# A nanobody against a Tox-REase-5 domain-containing protein

The binder covered a mostly helical surface of a Tox-REase-5 domain-containing protein from *Mycobacterium paragordonae*, where hydrophobic side chains lay among acidic and small polar ones. All structures and outcomes here reflect a prediction model's reading of the interface, not laboratory measurements.

Target sequence: MPYQGQISGMERPPSGYLPEYVEINPQTGLPVDYDGHVLRGPREVFLEAKDGFRGLAFAPDNSYWLSRAEGAVGQATRQLDALPEGAVLEWHVSDPYGAAALRELFDSNGLYDVTVIYTPKL

Starting nanobody: EVQLVESGGGLVQPGGSLRLSCTASGMTFSDYFMGWYRQAPGNQRELAATIGSGGVKIYADSVKGRFTISRDKNTVYLQMNSLKPEDTAVYYCHLRVFLRGGGYEDYWGQGTQVTVSS

In silico complex, binder last:
């Protein structure tokens, strides 16, 4: 999707859904995907792009948003568990209400080490 | 058949605490959310807090930081701290079960009154 490419800095064929950045969870041996990976000085930054999530702020009890919340917590948990030592995990969200809602969701579920950033679509 | 048994409501002063519990009997589901909705006089019923079978917790903005939802098997608990008069409502235990093939079923408790008043 276009927003994912904006955040990762990469463009993919329309049908190309392959993750480019895969880390292995050292405890389970299972692969974990990230949308992007950059260096900021000596620090590795792993990137996840989420387009939207506004409905999580305004309709959190809707079945669609309950499912999306469950998926987001699961994804972020797996990403944190596989994150290399010293690296950071950033979630870039295209909607400011979506970003705020995800920050609150992660805090409520103990995921304090995910940095959630509102990043407007270009 | 699924039945929801609630307890823990009552009258408390502002700043006080209450703990609600709800037990689901007859439940064999693997994919669900269970928690509480609340309804004050003259208002629509609104989500207070809910927890998924996988442990994901979701709170309304108005209770975040003051309420804590938790689950032990088929029983969910809502710890309500720093209660305010605005929290006065009937609190309904709610179970939403997600069905194979899509869709869902809702189950509701009878409600328990929480009153926050000096």
């Amino acid at each position: 999707m276009p927003y994912q490419g904006q955040i990762s800095g990469m463009e993919r064929p329309p049908s190309g859904y392959l993750p480019e950045y895969v880390e292995i969870n050292p405890q389970t041996g299972l692969p974990v995907d990230y949308d992007g990976h950059v260096l900021r000085g000596p620090r590795e930054v792993f990137l996840e792009a989420k387009d939207g999530f506004r409905g999580l702020a305004f309709a959190p009890d809707n079945s669609y948003w309950l499912s999306r919340a469950e998926g987001a917590v699961g994804q972020a948990t797996r990403q944190l568990d596989a994150l290399p030592e010293g690296a950071v995990l950033e979630w870039h969200v295209s909607d400011p209400y979506g970003a705020a809602a995800l920050r609150e969701l992660f805090d409520s579920n103990g995921l304090y080490d995910v940095t959630v950033i509102y990043t407007p679509k270009l | 058949e699924v039945q929801l048994v609630e307890s823990g409501g009552g009258l408390v002063q502002p700043g006080g605490s209450l703990r609600l519990s709800c037990t689901a009997s007859g439940m064999t589901f693997s994919d669900y959310f269970m928690g509480w909705y609340r309804q004050a006089p003259g208002n629509q019923r609104e989500l207070a807090a809910t927890i998924g079978s996988g442990g994901v917790k979701i709170y309304a903005d108005s209770v975040k930081g003051r309420f804590t939802i938790s689950r032990d098997k088929n029983t969910v608990y809502l710890q309500m701290n720093s209660l305010k008069p605005e929290d006065t409502a009937v609190y309904y235990c709610h179970l939403r079960v997600f069905l194979r093939g899509g869709g869902y079923e809702d189950y509701w408790g009878q409600g328990t009154q929480v009153t926050v008043s000096s």

Residues were numbered sequentially along each chain, not by an antibody scheme. In the starting design, binder Phe33 (CDR1), Val56 and Ile58 (CDR2) together covered target Leu66, Glu70 and Val73. CDR2 also reached target Ser108 and Asn109, while CDR3 and the framework met target Asp61 and Ser63.

## The CDR2 edge

K57S, in CDR2, gave a large predicted loss of binding. Binder Lys57 had hydrogen-bonded through its backbone to target Asn109. Serine could in principle do the same, so the longer side chain may have mattered, but the variant could not be placed reliably.

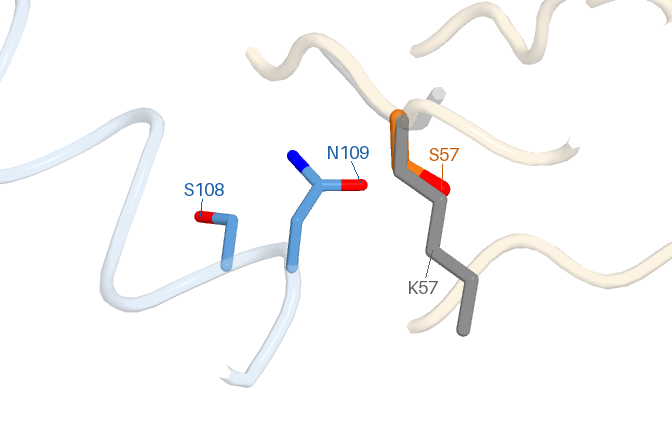
K57S overlaid on the earlier pose, with the old side chain in gray, the new one in orange, and target Ser108 and Asn109 in blue. The close-ups each come from a single predicted structure, whose polar contacts are dashed; the text follows the consensus of the predictions, so the two can differ.

K57H was also expected to be a much weaker binder than the starting design. No dependable complex emerged, suggesting that a compact ring was a poor replacement for lysine's flexible chain beside target Asn109.

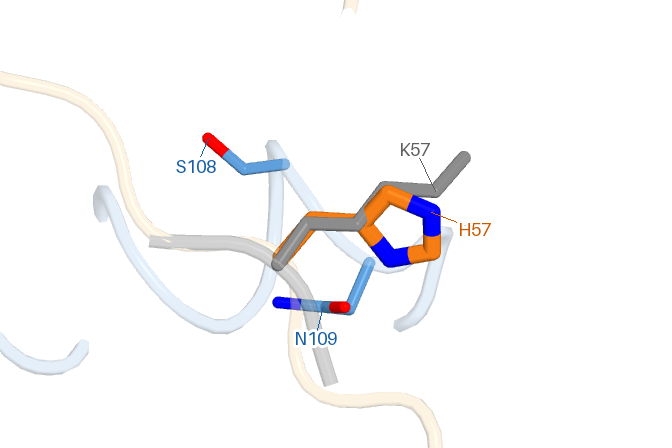
K57H overlaid on the earlier pose, beside target Ser108 and Asn109.

With Y59R, predicted affinity decreased sharply. Binder Tyr59, in CDR2, had rested against target Ser108. Exchanging its ring for a charged chain may have removed useful packing, although the new binding mode was uncertain.

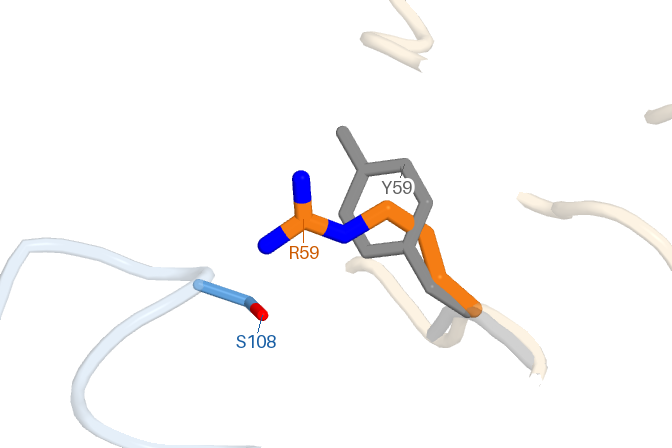
Y59R superimposed on the earlier pose, near target Ser108.

## CDR1 against the target helix

F33Y improved predicted binding and became the best design so far. Binder Phe33 had packed against target Leu66 and Glu70. Tyrosine gave up the Glu70 packing but stayed on Leu66 and hydrogen-bonded to its backbone, while binder Phe98 also gained contact with that leucine. Either addition could have contributed.

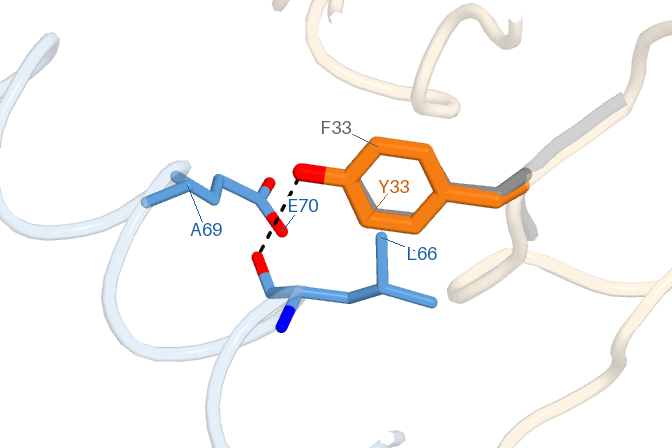
F33Y with target Leu66, Ala69 and Glu70.

Y33W brought a further predicted gain and was carried forward. Tryptophan packed against both target Leu66 and Glu70, while the hydrogen bond and binder Phe98's contact with Leu66 disappeared. A broad ring covering the leucine and the glutamate's carbon chain was apparently worth more than those interactions.

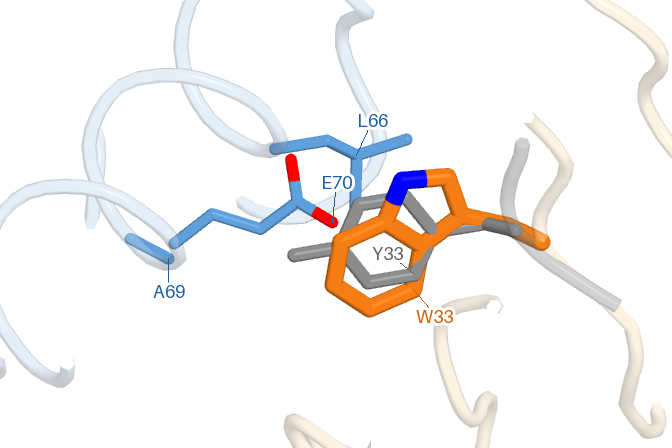
Y33W with target Leu66, Ala69 and Glu70.

## CDR2 and CDR3

Predicted binding was greatly reduced by G54D/Y59A/F98Y, made on the Trp33 design. Binder Gly54 had grazed target Glu70, with Tyr59 on target Ser108 and CDR3 Phe98 on target Ser63. Repulsion between the new aspartate and Glu70, or loss of the Tyr59 ring, was plausible, but the pose was unresolved and no cause was isolated.

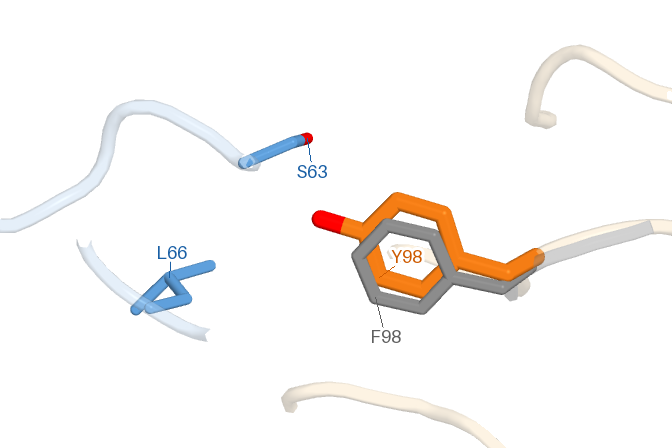
F98Y overlaid on the earlier pose, with target Ser63 and Leu66.

G55R/I58W/F98W was expected to be a far weaker binder. Binder Gly55 had lain near target Asn109, Ile58 now only brushed target Pro60, Leu66, Ala69 and Leu105, and Phe98 had met target Ser63. Enlarging all three may have crowded the interface, though no trustworthy pose was available to confirm this.

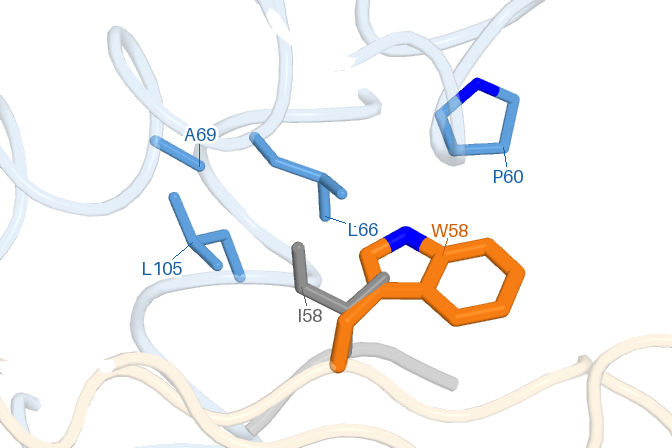
I58W among target Pro60, Leu66, Ala69 and Leu105.

K57L left predicted binding essentially unchanged and was not adopted. Leucine kept the backbone hydrogen bond to target Asn109 and added packing there, while binder Trp33 lost its packing against target Glu70. Taken with serine and histidine, this suggested that aliphatic character mattered more than charge at position 57.

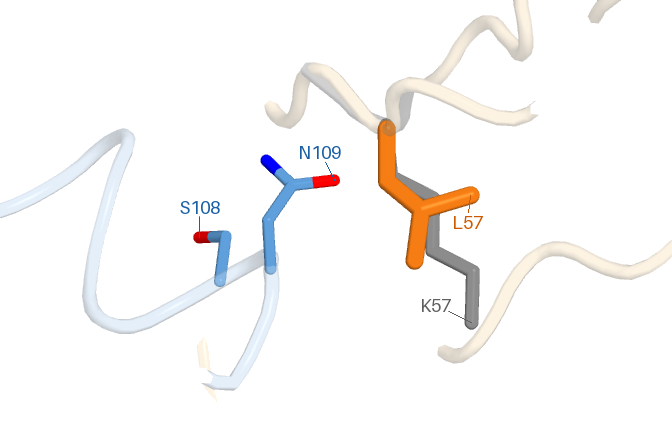
K57L beside target Ser108 and Asn109.

A large predicted loss followed T50N/G55Y/Y59W, all in CDR2. Binder Thr50 and Gly55 had made glancing contact with target Leu66 and Asn109, respectively, and Tyr59 had lain on target Ser108. The variant had no reliable placement, leaving both the amide near a leucine and the added aromatic bulk as possible causes.

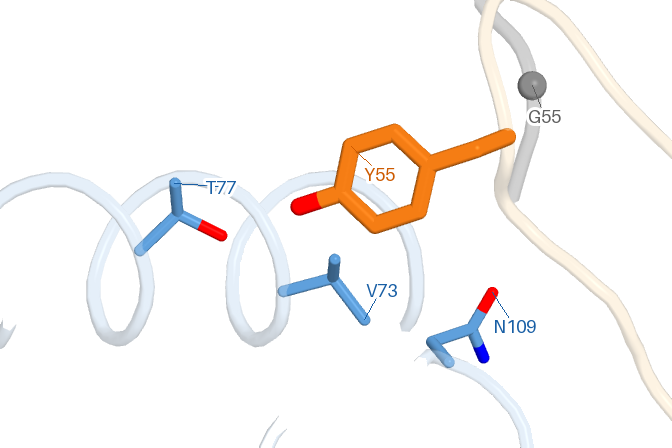
G55Y superimposed on the earlier pose, with target Val73, Thr77 and Asn109.

I58V decreased predicted affinity greatly. Valine packed against target Leu66, which isoleucine had only brushed, while binder framework residue Tyr37 lost its packing on target Asp61. These modest changes did not readily explain so large an effect.

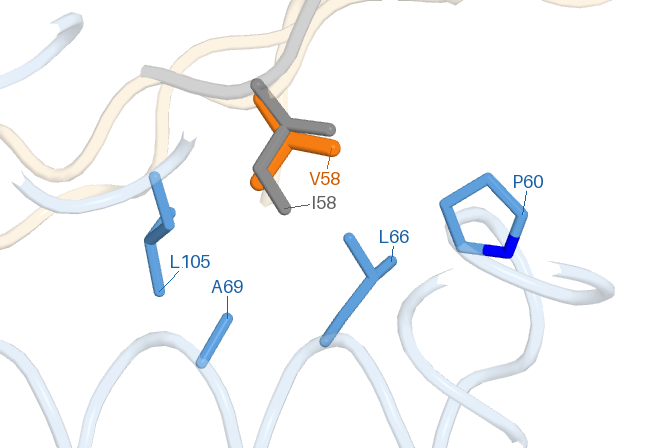
I58V among target Pro60, Leu66, Ala69 and Leu105.

For V56T/Y59K/Y104L, predicted binding was again much reduced. Binder Thr56 kept valine's contacts with target Glu70 and Val73 and added Ala69, but binder Lys59 scarcely reached target Ser108, and Trp33 stopped packing on Glu70. Binder position 104, in CDR3, remained marginal to target Ser63. The result fitted a preference for Tyr59 without isolating it.

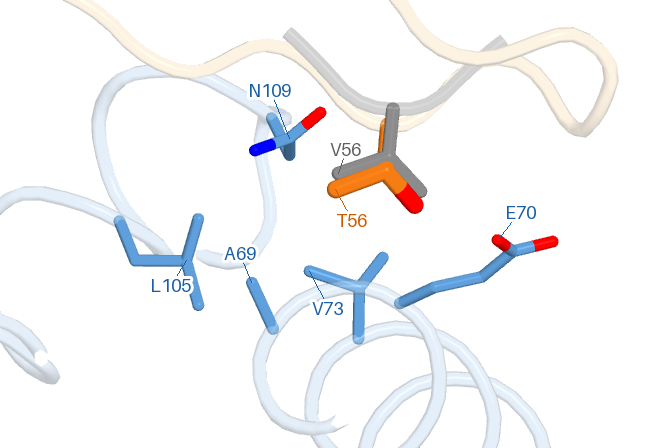
V56T with target Ala69, Glu70, Val73, Leu105 and Asn109.

## Around target Leu66 and Glu70

W33H was expected to be a weaker binder than the best design so far. Histidine retained packing on target Leu66 and Glu70 and added a hydrogen bond to the latter. As with tyrosine, a polar bond seemed not to make up for a smaller ring.

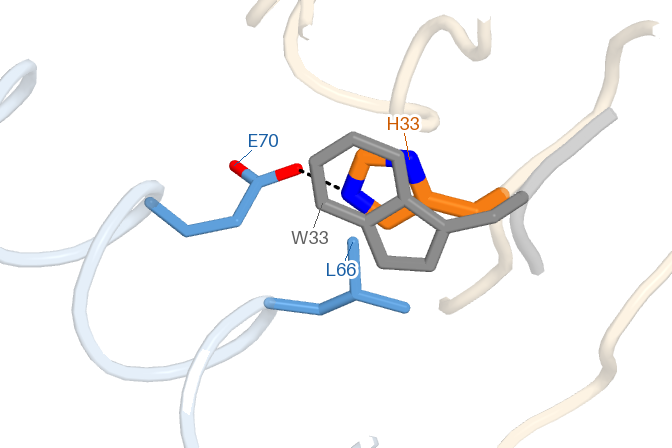
W33H against target Leu66 and Glu70.

I58M produced a large predicted loss. Methionine packed against target Pro60, Leu66 and Ala69, where isoleucine had made only light contact, so the contacts offered no explanation. Isoleucine's particular shape may have helped to support CDR2.

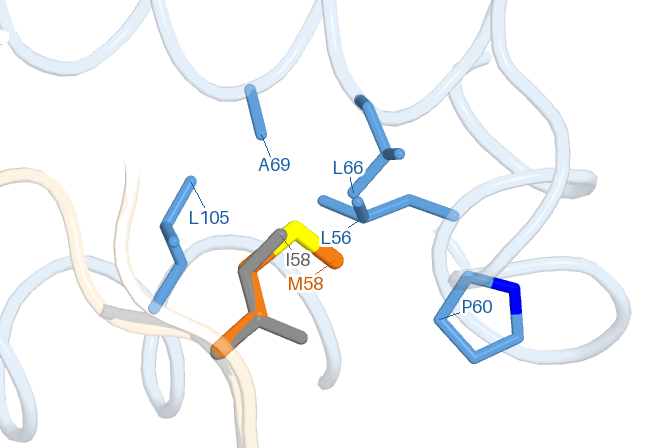
I58M among target Leu56, Pro60, Leu66, Ala69 and Leu105.

Predicted affinity fell steeply with W33P/G54L/F98S. The substitutions removed the binder's rings from target Leu66, Glu70 and Ser63 and added a leucine near Glu70, and no convincing complex was obtained. Lost aromatic packing or proline's constraint on the CDR1 backbone could have been responsible.

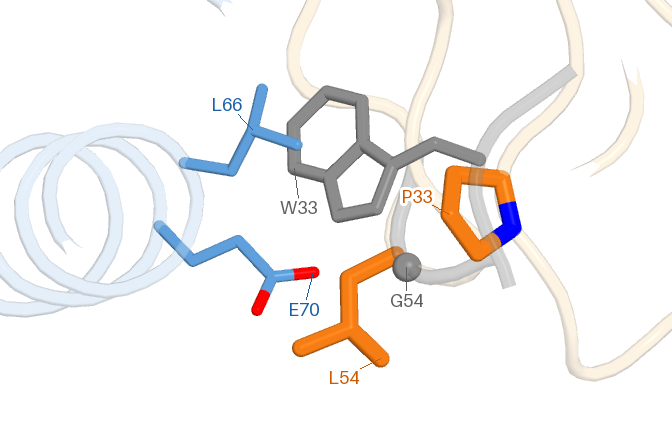
W33P and G54L overlaid on the earlier pose, with target Leu66 and Glu70.

W33I/R96L/F98T likewise reduced predicted binding severely. Binder Arg96, in CDR3, had hydrogen-bonded to target Ser63 and the backbone of target Asp61, which a leucine side chain cannot do. The rings of binder Trp33 and Phe98 were removed too, and the pose was uncertain, so the effects could not be separated.

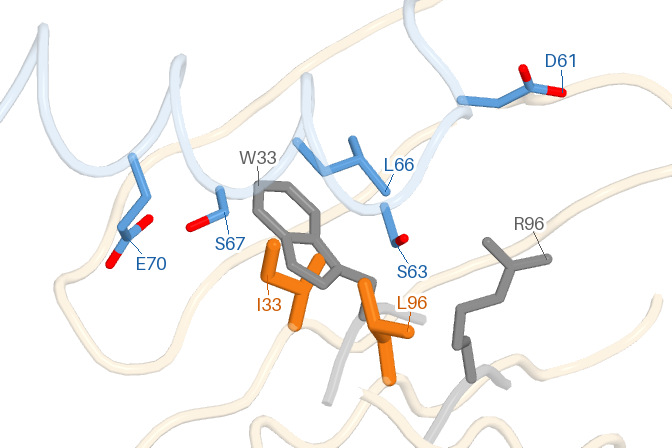
R96L and W33I with target Asp61, Ser63, Leu66, Ser67 and Glu70.

T50L/G54L/K57M increased predicted affinity and became the best design so far. Binder Leu54 packed against target Glu70, which glycine had hardly reached, and Met57 added packing on target Asn109 while keeping the backbone hydrogen bond. Binder Leu50 skimmed target Leu66, as threonine had, and also target Asp61. Greater nonpolar coverage by CDR2 probably helped, but no single substitution could be credited.

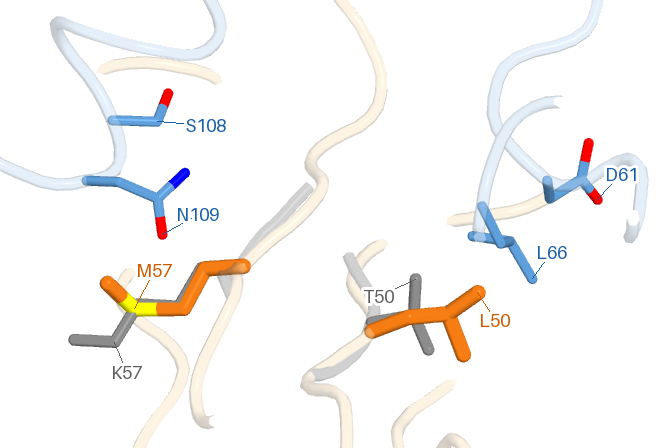
K57M and T50L with target Asp61, Leu66, Ser108 and Asn109.

On that background, W33N caused a large predicted loss. Asparagine made only faint contact with target Leu66 and Glu70, and binder Phe98 no longer packed on target Ser63. Binder Leu50 and Ile58 settled onto Leu66, and binder Asp31 was no longer close to the like-charged Glu70, but these changes apparently could not replace the ring.

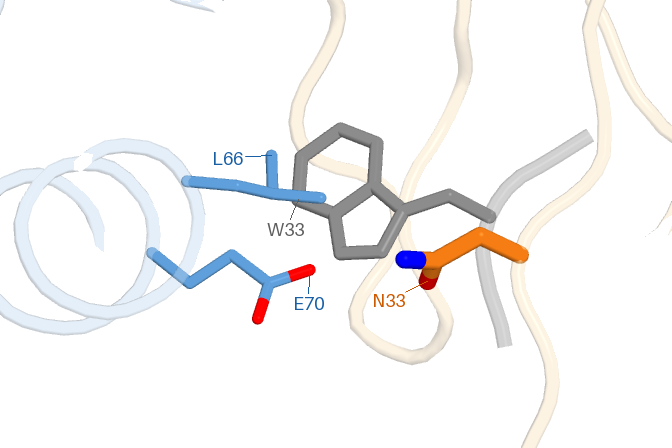
W33N beside target Leu66 and Glu70.

The CDR2 variant G52T was expected to be a much weaker binder. Binder Gly52 had lain just within reach of target Glu70, whereas threonine packed against and hydrogen-bonded to target Glu104 in a different pose. The original arrangement may have had no room for a branched side chain there.

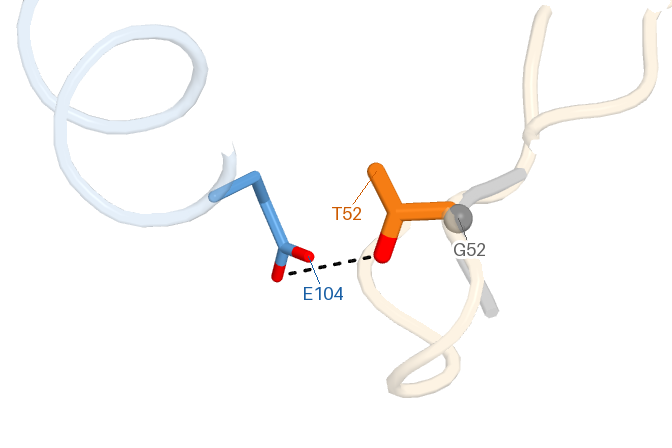
G52T near target Glu104, with the old binder overlaid on the new pose.

## The whole interface

The best design overall carried F33W/T50L/G54L/K57M. Its interface was modelled with confidence, and it was expected to be a far stronger binder than the starting nanobody.

Final sequence: EVQLVESGGGLVQPGGSLRLSCTASGMTFSDYWMGWYRQAPGNQRELAALIGSLGVMIYADSVKGRFTISRDKNTVYLQMNSLKPEDTAVYYCHLRVFLRGGGYEDYWGQGTQVTVSS

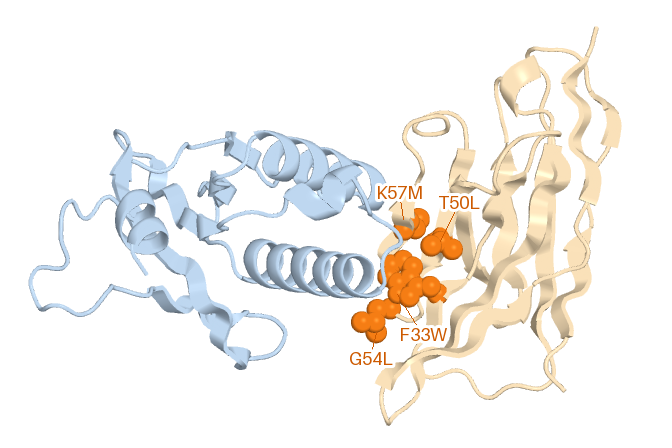
The final complex, with the target in pale blue, the binder in pale orange and side chains that differ from the start as orange spheres.

The predictions favored a broad aromatic side chain at binder position 33, over target Leu66 and Glu70, with tryptophan preferred even to rings that formed hydrogen bonds. In CDR2 they favored leucines at 50 and 54 with methionine at 57, as a set. Position 57, whose backbone bonded to target Asn109, accommodated lysine, leucine or methionine, all with substantial aliphatic portions. Binder Gly52, Ile58 and Tyr59 were best left alone.

The favored design also retained binder Val56 against target Glu70 and Val73, binder Tyr37 and Leu47 at target Asp61, and binder Arg96 and Phe98 at target Ser63, although none was tested singly. The predictions argued against small side chains at binder position 33, serine or histidine at 57, threonine at 52 and arginine at 59, and against even the conservative valine or methionine at 58.